User: The target is the arsenical resistance operon transcriptional repressor ArsD from Bacillus.

Target sequence: MKKLEVFDPAMCCPTGVCGPSVDPELTRIASALFLIEGKGFTVKRYNLASEPDVFIDNAKISQLLNEKGPSVLPIVLFNDEVVKEAAYPANDELAEWFEMDSSELSIKKSTNKLL

Starting binder: DDDESFDFLEAVEDLRQFVKRNAGGNPKAQLLLRIFVSIMEEWFAENGGGNDREAREFFRRFYRRYFEHLRRLARRQ

Predicted complex (target, then binder):
């Protein structure tokens, strides 16, 4: 089935709160991944500082880290293939891979309309 | 003059000696060592070279975690 794995850099705050500021890009990707997982797809996130063995034991990830260093992160695998390096995928890219509309990957502020 | 910045250098050197002694031919252990040094150097640069007590405590926890990973890799040899 469709599986997305995100390998985060060590200095990434997965909550988006490492200090007084919030990173909007980290918030965007966290929201999009939450919605994809809510559709029943497999989404996994790993952080280099917390889970280094996951990075070292994956042949594709460890090879990229060995060749390019930690600056190659984030790395995104879709169905075990590298689809993104050194950036998080845009909602348009995620929508394409999961065959969704990109509007489904943003948290909407509007409630259900009764027409 | 025996300040906190030397703890970083000693920690890295201890890890290098451990890897050399116990896992020198293990590519995963060598990669983990390079990654660990890179993370510590980046953190030191962002946190005033380790002069802050909270940063030193974080580095000690981080060091301990990575050292356990290196020890596990060494046992696989």
């Amino acid at each position: 089935m469709k599986k997305l794995e995100v390998f985060d850099p060590a200095m990434c705050c997965p909550t988006g709160v490492c200090g007084p500021s919030v990173d909007p890009e980290l918030t965007r990707i966290a929201s999009a991944l939450f919605l994809i997982e809510g559709k029943g797809f497999t989404v996994k996130r790993y952080n280099l500082a917390s889970e280094p063995d996951v990075f070292i034991d994956n042949a594709k990830i460890s090879q990229l880290l060995n060749e390019k260093g930690p600056s190659v992160l984030p790395i995104v695998l879709f169905n075990d293939e590298v689809v993104k390096e050194a950036a998080y995928p845009a909602n348009d890219e995620l929508a394409e891979w999961f065959e969704m509309d990109s509007s489904e990957l943003s948290i909407k502020k509007s409630t259900n309309k009764l027409l | 003059d025996d300040d906190e910045s030397f703890d970083f250098l000693e920690a890295v050197e201890d890890l290098r000696q451990f890897v050399k002694r116990n896992a020198g031919g293990n590519p995963k252990a060598q990669l983990l060592l390079r990654i660990f040094v890179s993370i510590m150097e980046e953190w030191f640069a962002e946190n005033g070279g380790g002069n802050d007590r909270e940063a030193r405590e974080f580095f000690r926890r981080f060091y301990r975690r990575y050292f356990e990973h290196l020890r596990r890799l060494a046992r696989r040899q």

Expert: All structures and effects described here come from computation, not from experiment.

User: Where does the binder's L31A + R65Y + Y66E variant stand against the starting reference in predicted binding?

Expert: Behind it. These mutations alter helices 2 and 3, but neither design settles reliably on the target, so contacts cannot explain the drop.

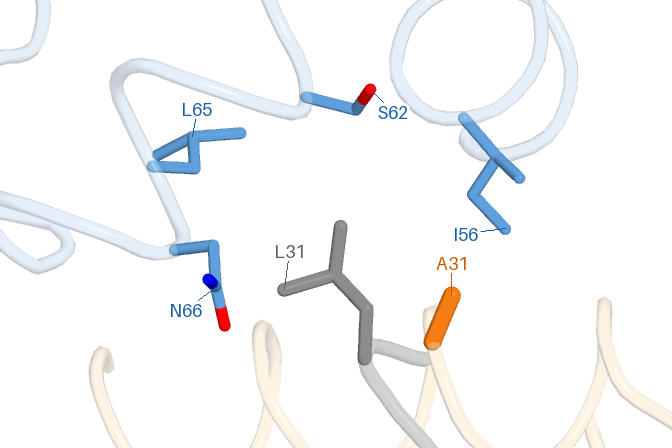
L31A near target Ile56, Ser62, Leu65 and Asn66, with the old side chain gray, the new one orange and the target blue. Each close-up shows one of several predicted models, with close polar atoms joined by dashes; the text follows the consensus of the predictions, so the two can differ.

User: Suppose L32Q + E42W were present. Would predicted binding be poorer?

Expert: Yes, poorer. Helix 2 trades a hydrophobic residue for a polar one and an acid for an aromatic, and its placement remains uncertain.

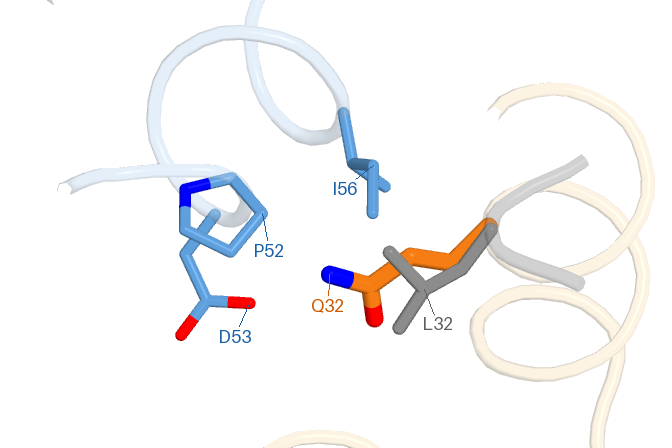
L32Q near target Pro52, Asp53 and Ile56.

User: Any binding benefit from L31I + R34K?

Expert: None, it is a predicted liability. Both helix 2 mutations are conservative, and no dependable binding mode emerges to explain their cost.

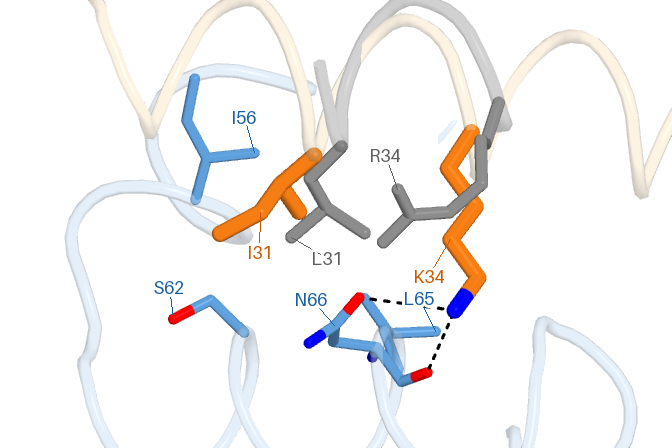
L31I + R34K near target Ile56, Ser62, Leu65 and Asn66.

User: Where does S38I + R65L stand?

Expert: About level with the reference in the predictions. Helices 2 and 3 each gain a hydrophobic side chain, without establishing a clear interface. The starting design stays.

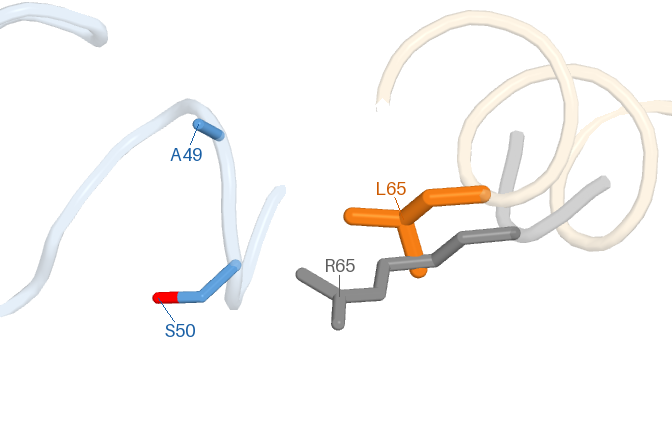
R65L near target Ala49 and Ser50.

User: Would K28M + S38E make a poorer binder?

Expert: Yes, a poorer one is predicted. Helix 2 loses a positive charge and gains a negative one, but its contacts are still unresolved.

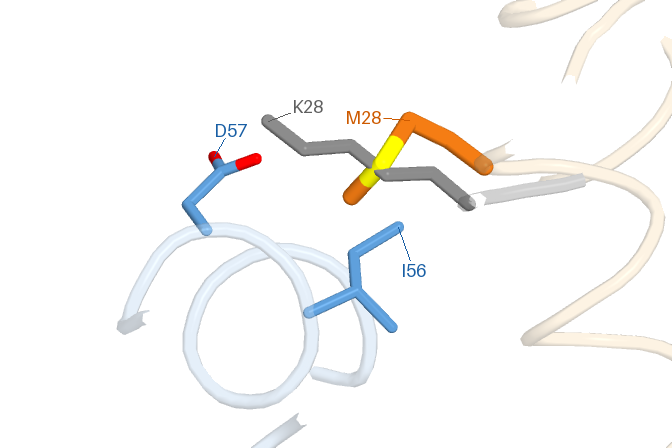
K28M near target Ile56 and Asp57.

User: Any benefit from G24P + E54R?

Expert: Yes, a large predicted benefit, and this becomes the reference. The binder now has a well-defined position, although neither Pro24 in a loop nor Arg54 in helix 3 consistently touches the target. Proline may stiffen the loop, and the charge reversal may suit an acidic target, but both explanations are inferences.

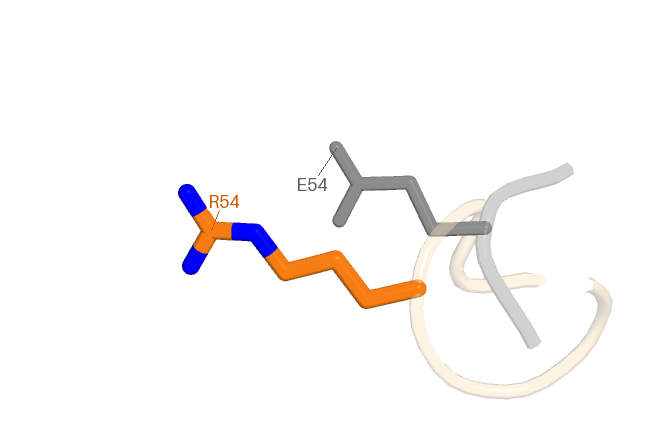
E54R, with no target residue close enough to be drawn.

User: Where does K28H + R72N stand against this reference?

Expert: Far behind, by prediction. In the reference, binder Lys28 in helix 2 and Arg72 in helix 3 form salt bridges with target Asp57 and Asp53, respectively. The variant has no reliable placement, plausibly because both replacements are shorter and largely uncharged.

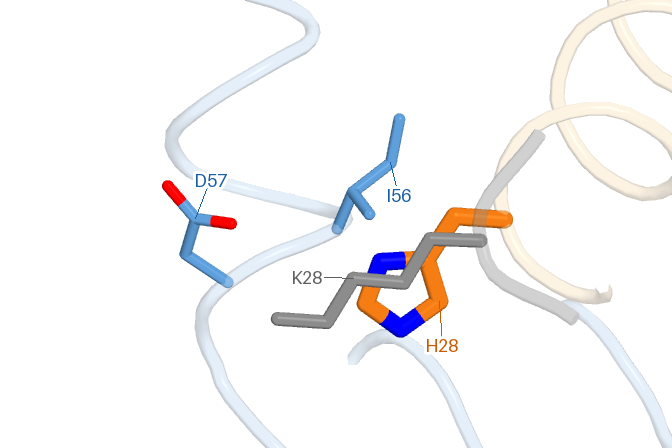
K28H near target Ile56 and Asp57.

User: Suppose K28P + R34Q + I35R were present. Would binding suffer?

Expert: Yes, severely in the predictions, and the binding mode becomes uncertain. These helix 2 positions supplied the salt bridge to target Asp57, a hydrogen bond to target Asn66 and packing against target Leu48. Proline may distort the helix, and arginine seems ill suited to a hydrophobic contact, but their effects cannot be separated.

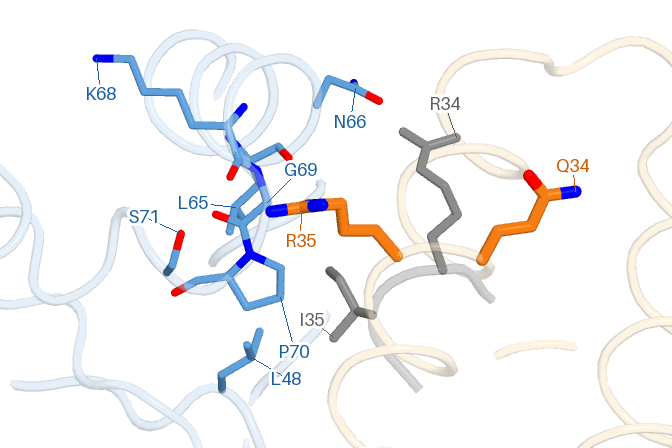
I35R + R34Q, laid onto the earlier design's pose, near target Leu48, Leu65, Asn66 and Pro70.

User: Any benefit from F58M + R65A?

Expert: None, it is a large predicted liability, again without a settled interface. In helix 3, binder Phe58 rested against target Met11, while Arg65 lay against target Ser50 and hydrogen-bonded to the backbone of target Ala49. Alanine's side chain cannot make that bond, which may contribute.

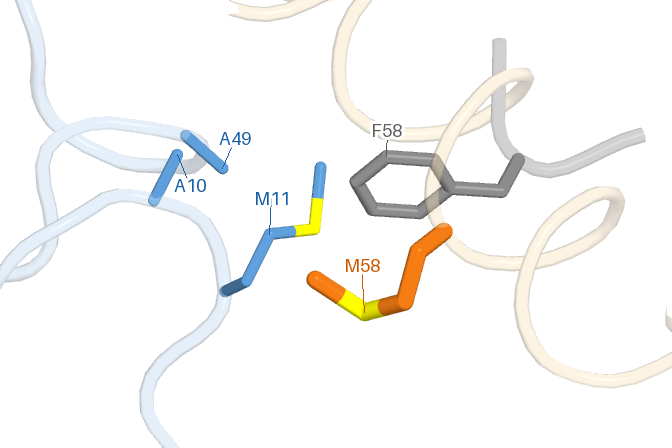
F58M near target Ala10, Met11 and Ala49.

User: Where does W43T + F59M stand?

Expert: Far ahead in predicted binding, so it becomes the reference. In helix 2, binder Trp43 contacted target Met11, whereas Thr43 meets target Cys12. Position 59 in helix 3 has no persistent target contact either way. Less bulk may let this target loop fit better, though neither mutation is tested alone.

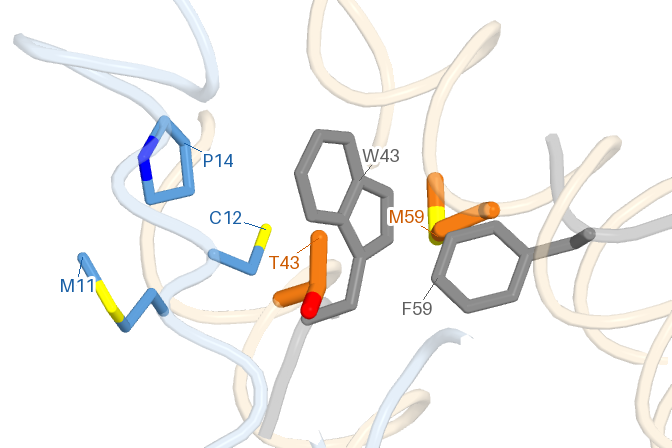
W43T + F59M near target Met11, Cys12 and Pro14.

User: Would V12I + F58M make a poorer binder?

Expert: Yes, a much poorer one is predicted. Binder position 12 in helix 1 stays out of the interface. Phe58 nestled against target Cys12 and Ala49, but Met58 holds neither. Binder Tyr66 also loses its packing with target Ala49, while binder Arg65 gains a hydrogen bond to that residue's backbone. Lost packing in this arrangement is a plausible cause.

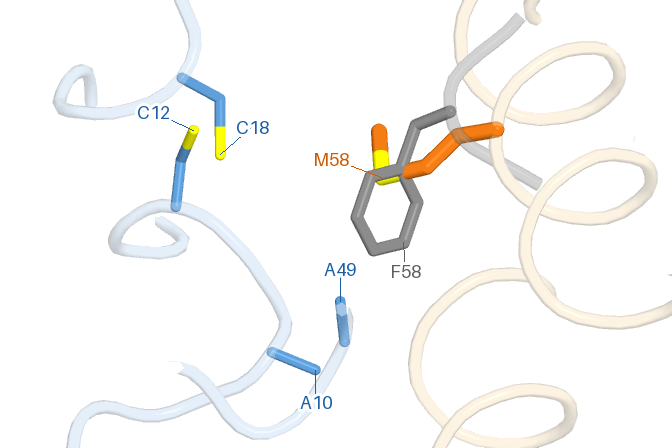
F58M near target Ala10, Cys12, Cys18 and Ala49.

User: Any benefit from R34H + F58Y?

Expert: None, the predicted loss is large. Binder Arg34 hydrogen-bonded to both the side chain and backbone of target Asn66, while the shorter His34 only grazes target Pro70. Tyr58 moves from target Cys12 and Ala49 to Cys13 and Pro14, perhaps to accommodate its hydroxyl. Either change could be responsible.

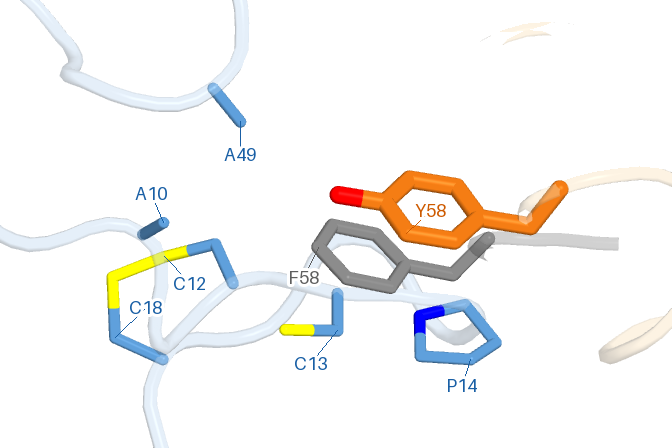
F58Y near target Cys12, Cys13, Pro14 and Ala49.

User: Where does F58M + Y66T + H69Y stand?

Expert: Far ahead in the predictions, making it the reference. The binder shifts, and Met58 now lies against target Ala10, Met11 and Ala49. Binder Tyr66 touched target Ala49 and Pro52 and hydrogen-bonded to the Leu48 backbone, whereas Thr66 just brushes Pro52. Binder His69 contacted target Pro52 and Asp53, hydrogen-bonding to the latter. Tyr69 instead spans target Asp53, Ile56 and Asp57, with a hydrogen bond to Asp57.

Helix 2 adjusts too: binder Lys28 and Leu32 gain contact with target Ile56, and binder Ile35 moves from target Leu48 to Leu65. Binder Leu31 and Leu73 let go of target Leu65 and Ile56, respectively. Since F58M also appears in two losing variants, its value probably depends on the accompanying mutations.

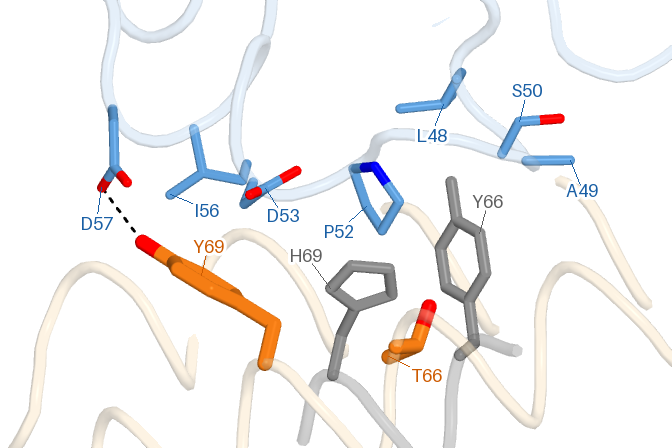
H69Y + Y66T near target Leu48, Ala49, Pro52, Asp53, Ile56 and Asp57.

User: Suppose L31Y + S38N + T66E were present. Would binding be poorer?

Expert: Yes, far poorer by prediction, with no trustworthy placement left. Binder Leu31 fitted against target Ile56, Ser62 and Asn66, while Ser38 and Thr66 only skimmed target Pro70 and Pro52, respectively. Tyrosine may crowd the leucine's site, and glutamate may be unwelcome near the target's aspartates.

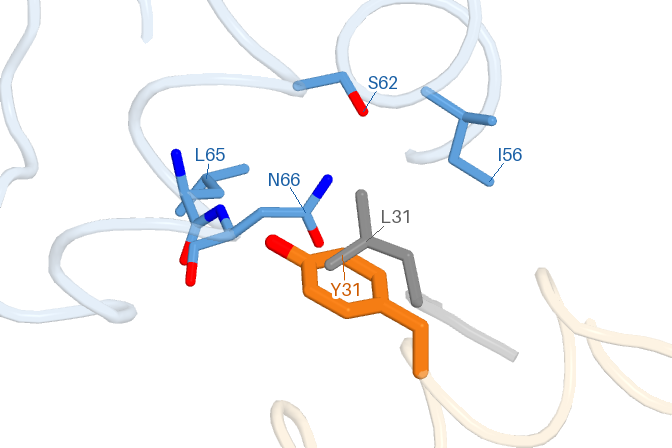
L31Y near target Ile56, Ser62, Leu65 and Asn66.

User: Any benefit from R54I + Y69K?

Expert: None, it is a predicted liability. Binder Arg54 had come to touch target Met11 and Cys18 and hydrogen-bond to the Met11 backbone, whereas Ile54 hardly reaches Cys18. Lys69 keeps contact with target Asp53 and Ile56 and replaces the hydrogen bond to Asp57 with a salt bridge. Binder Phe62 gains target Ala10, but binder Leu32 loses target Pro52, and Met58 loses target Ala10 and Ala49. The new charge pair apparently cannot offset these losses.

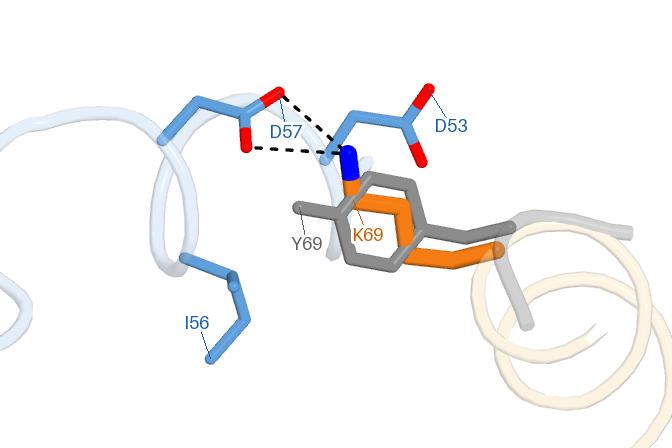
Y69K near target Asp53, Ile56 and Asp57.

User: Where does L31E + R61Q stand?

Expert: Far behind in predicted binding. Binder Glu31 keeps target Ile56 and hydrogen-bonds to Ser62, but loses leucine's packing against Ser62 and Asn66. In helix 3, Gln61 preserves Arg61's packing and hydrogen bond with target Ser50. Binder Met59 gains target Met11, while Leu32 and Met58 lose the same contacts as in the previous variant. A charge beside hydrophobic target Ile56 is the likelier problem, though it is not isolated.

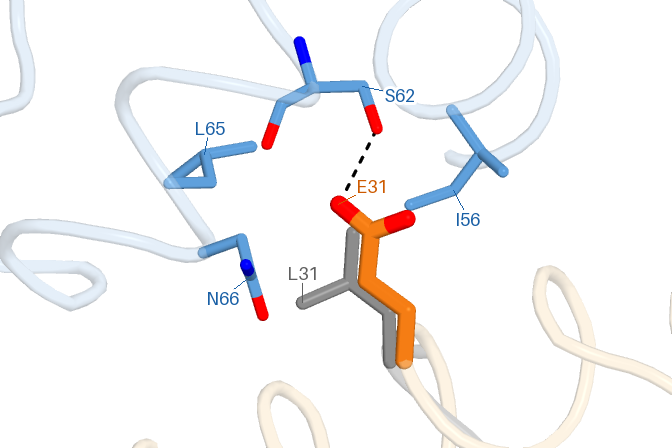
L31E near target Ile56, Ser62, Leu65 and Asn66.

User: Which design is best overall?

Expert: The one carrying G24P + W43T + E54R + F58M + F59M + Y66T + H69Y. It is predicted to bind far better than the start, through a confidently modelled interface.

Final binder: DDDESFDFLEAVEDLRQFVKRNAPGNPKAQLLLRIFVSIMEETFAENGGGNDRRAREMMRRFYRRTFEYLRRLARRQ

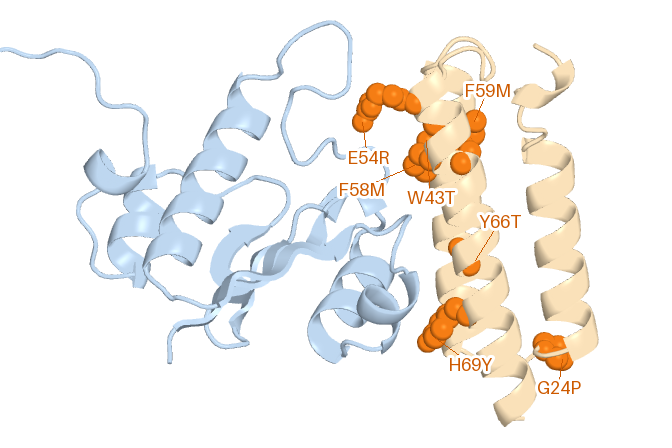
The final complex, with the target pale blue, the binder pale orange and side chains that differ from the start shown as orange spheres.

User: What does this target want from a binder?

Expert: The predictions favor hydrophobic packing by helices 2 and 3, flanked by polar contacts. Binder Leu31, Leu32, Ile35 and Ile39 together cover target Leu48, Pro52, Ile56, Leu65 and Pro70. Binder Thr43, Ala55, Met58 and Phe62 offer small or nonpolar side chains to target Ala10, Met11, Leu48 and Ala49.

Target Asp57 and Asp53 pair with positive charges at binder positions 28 and 72, with Tyr69 lying across both aspartates. Long hydrogen-bond donors suit the remaining sites: binder Arg34 reaches target Asn66, Arg54 the target Met11 backbone, and Arg61 target Ser50, where binder Arg65 also rests.

The predictions disfavor variants that remove those salt bridges, shorten Arg34, put proline in helix 2, or place charge or extra bulk in the hydrophobic patch at positions 31 and 35. Because the mutations come in groups, these preferences are inferred from combinations, and position 58 suggests that a side chain's value can change with its neighbors.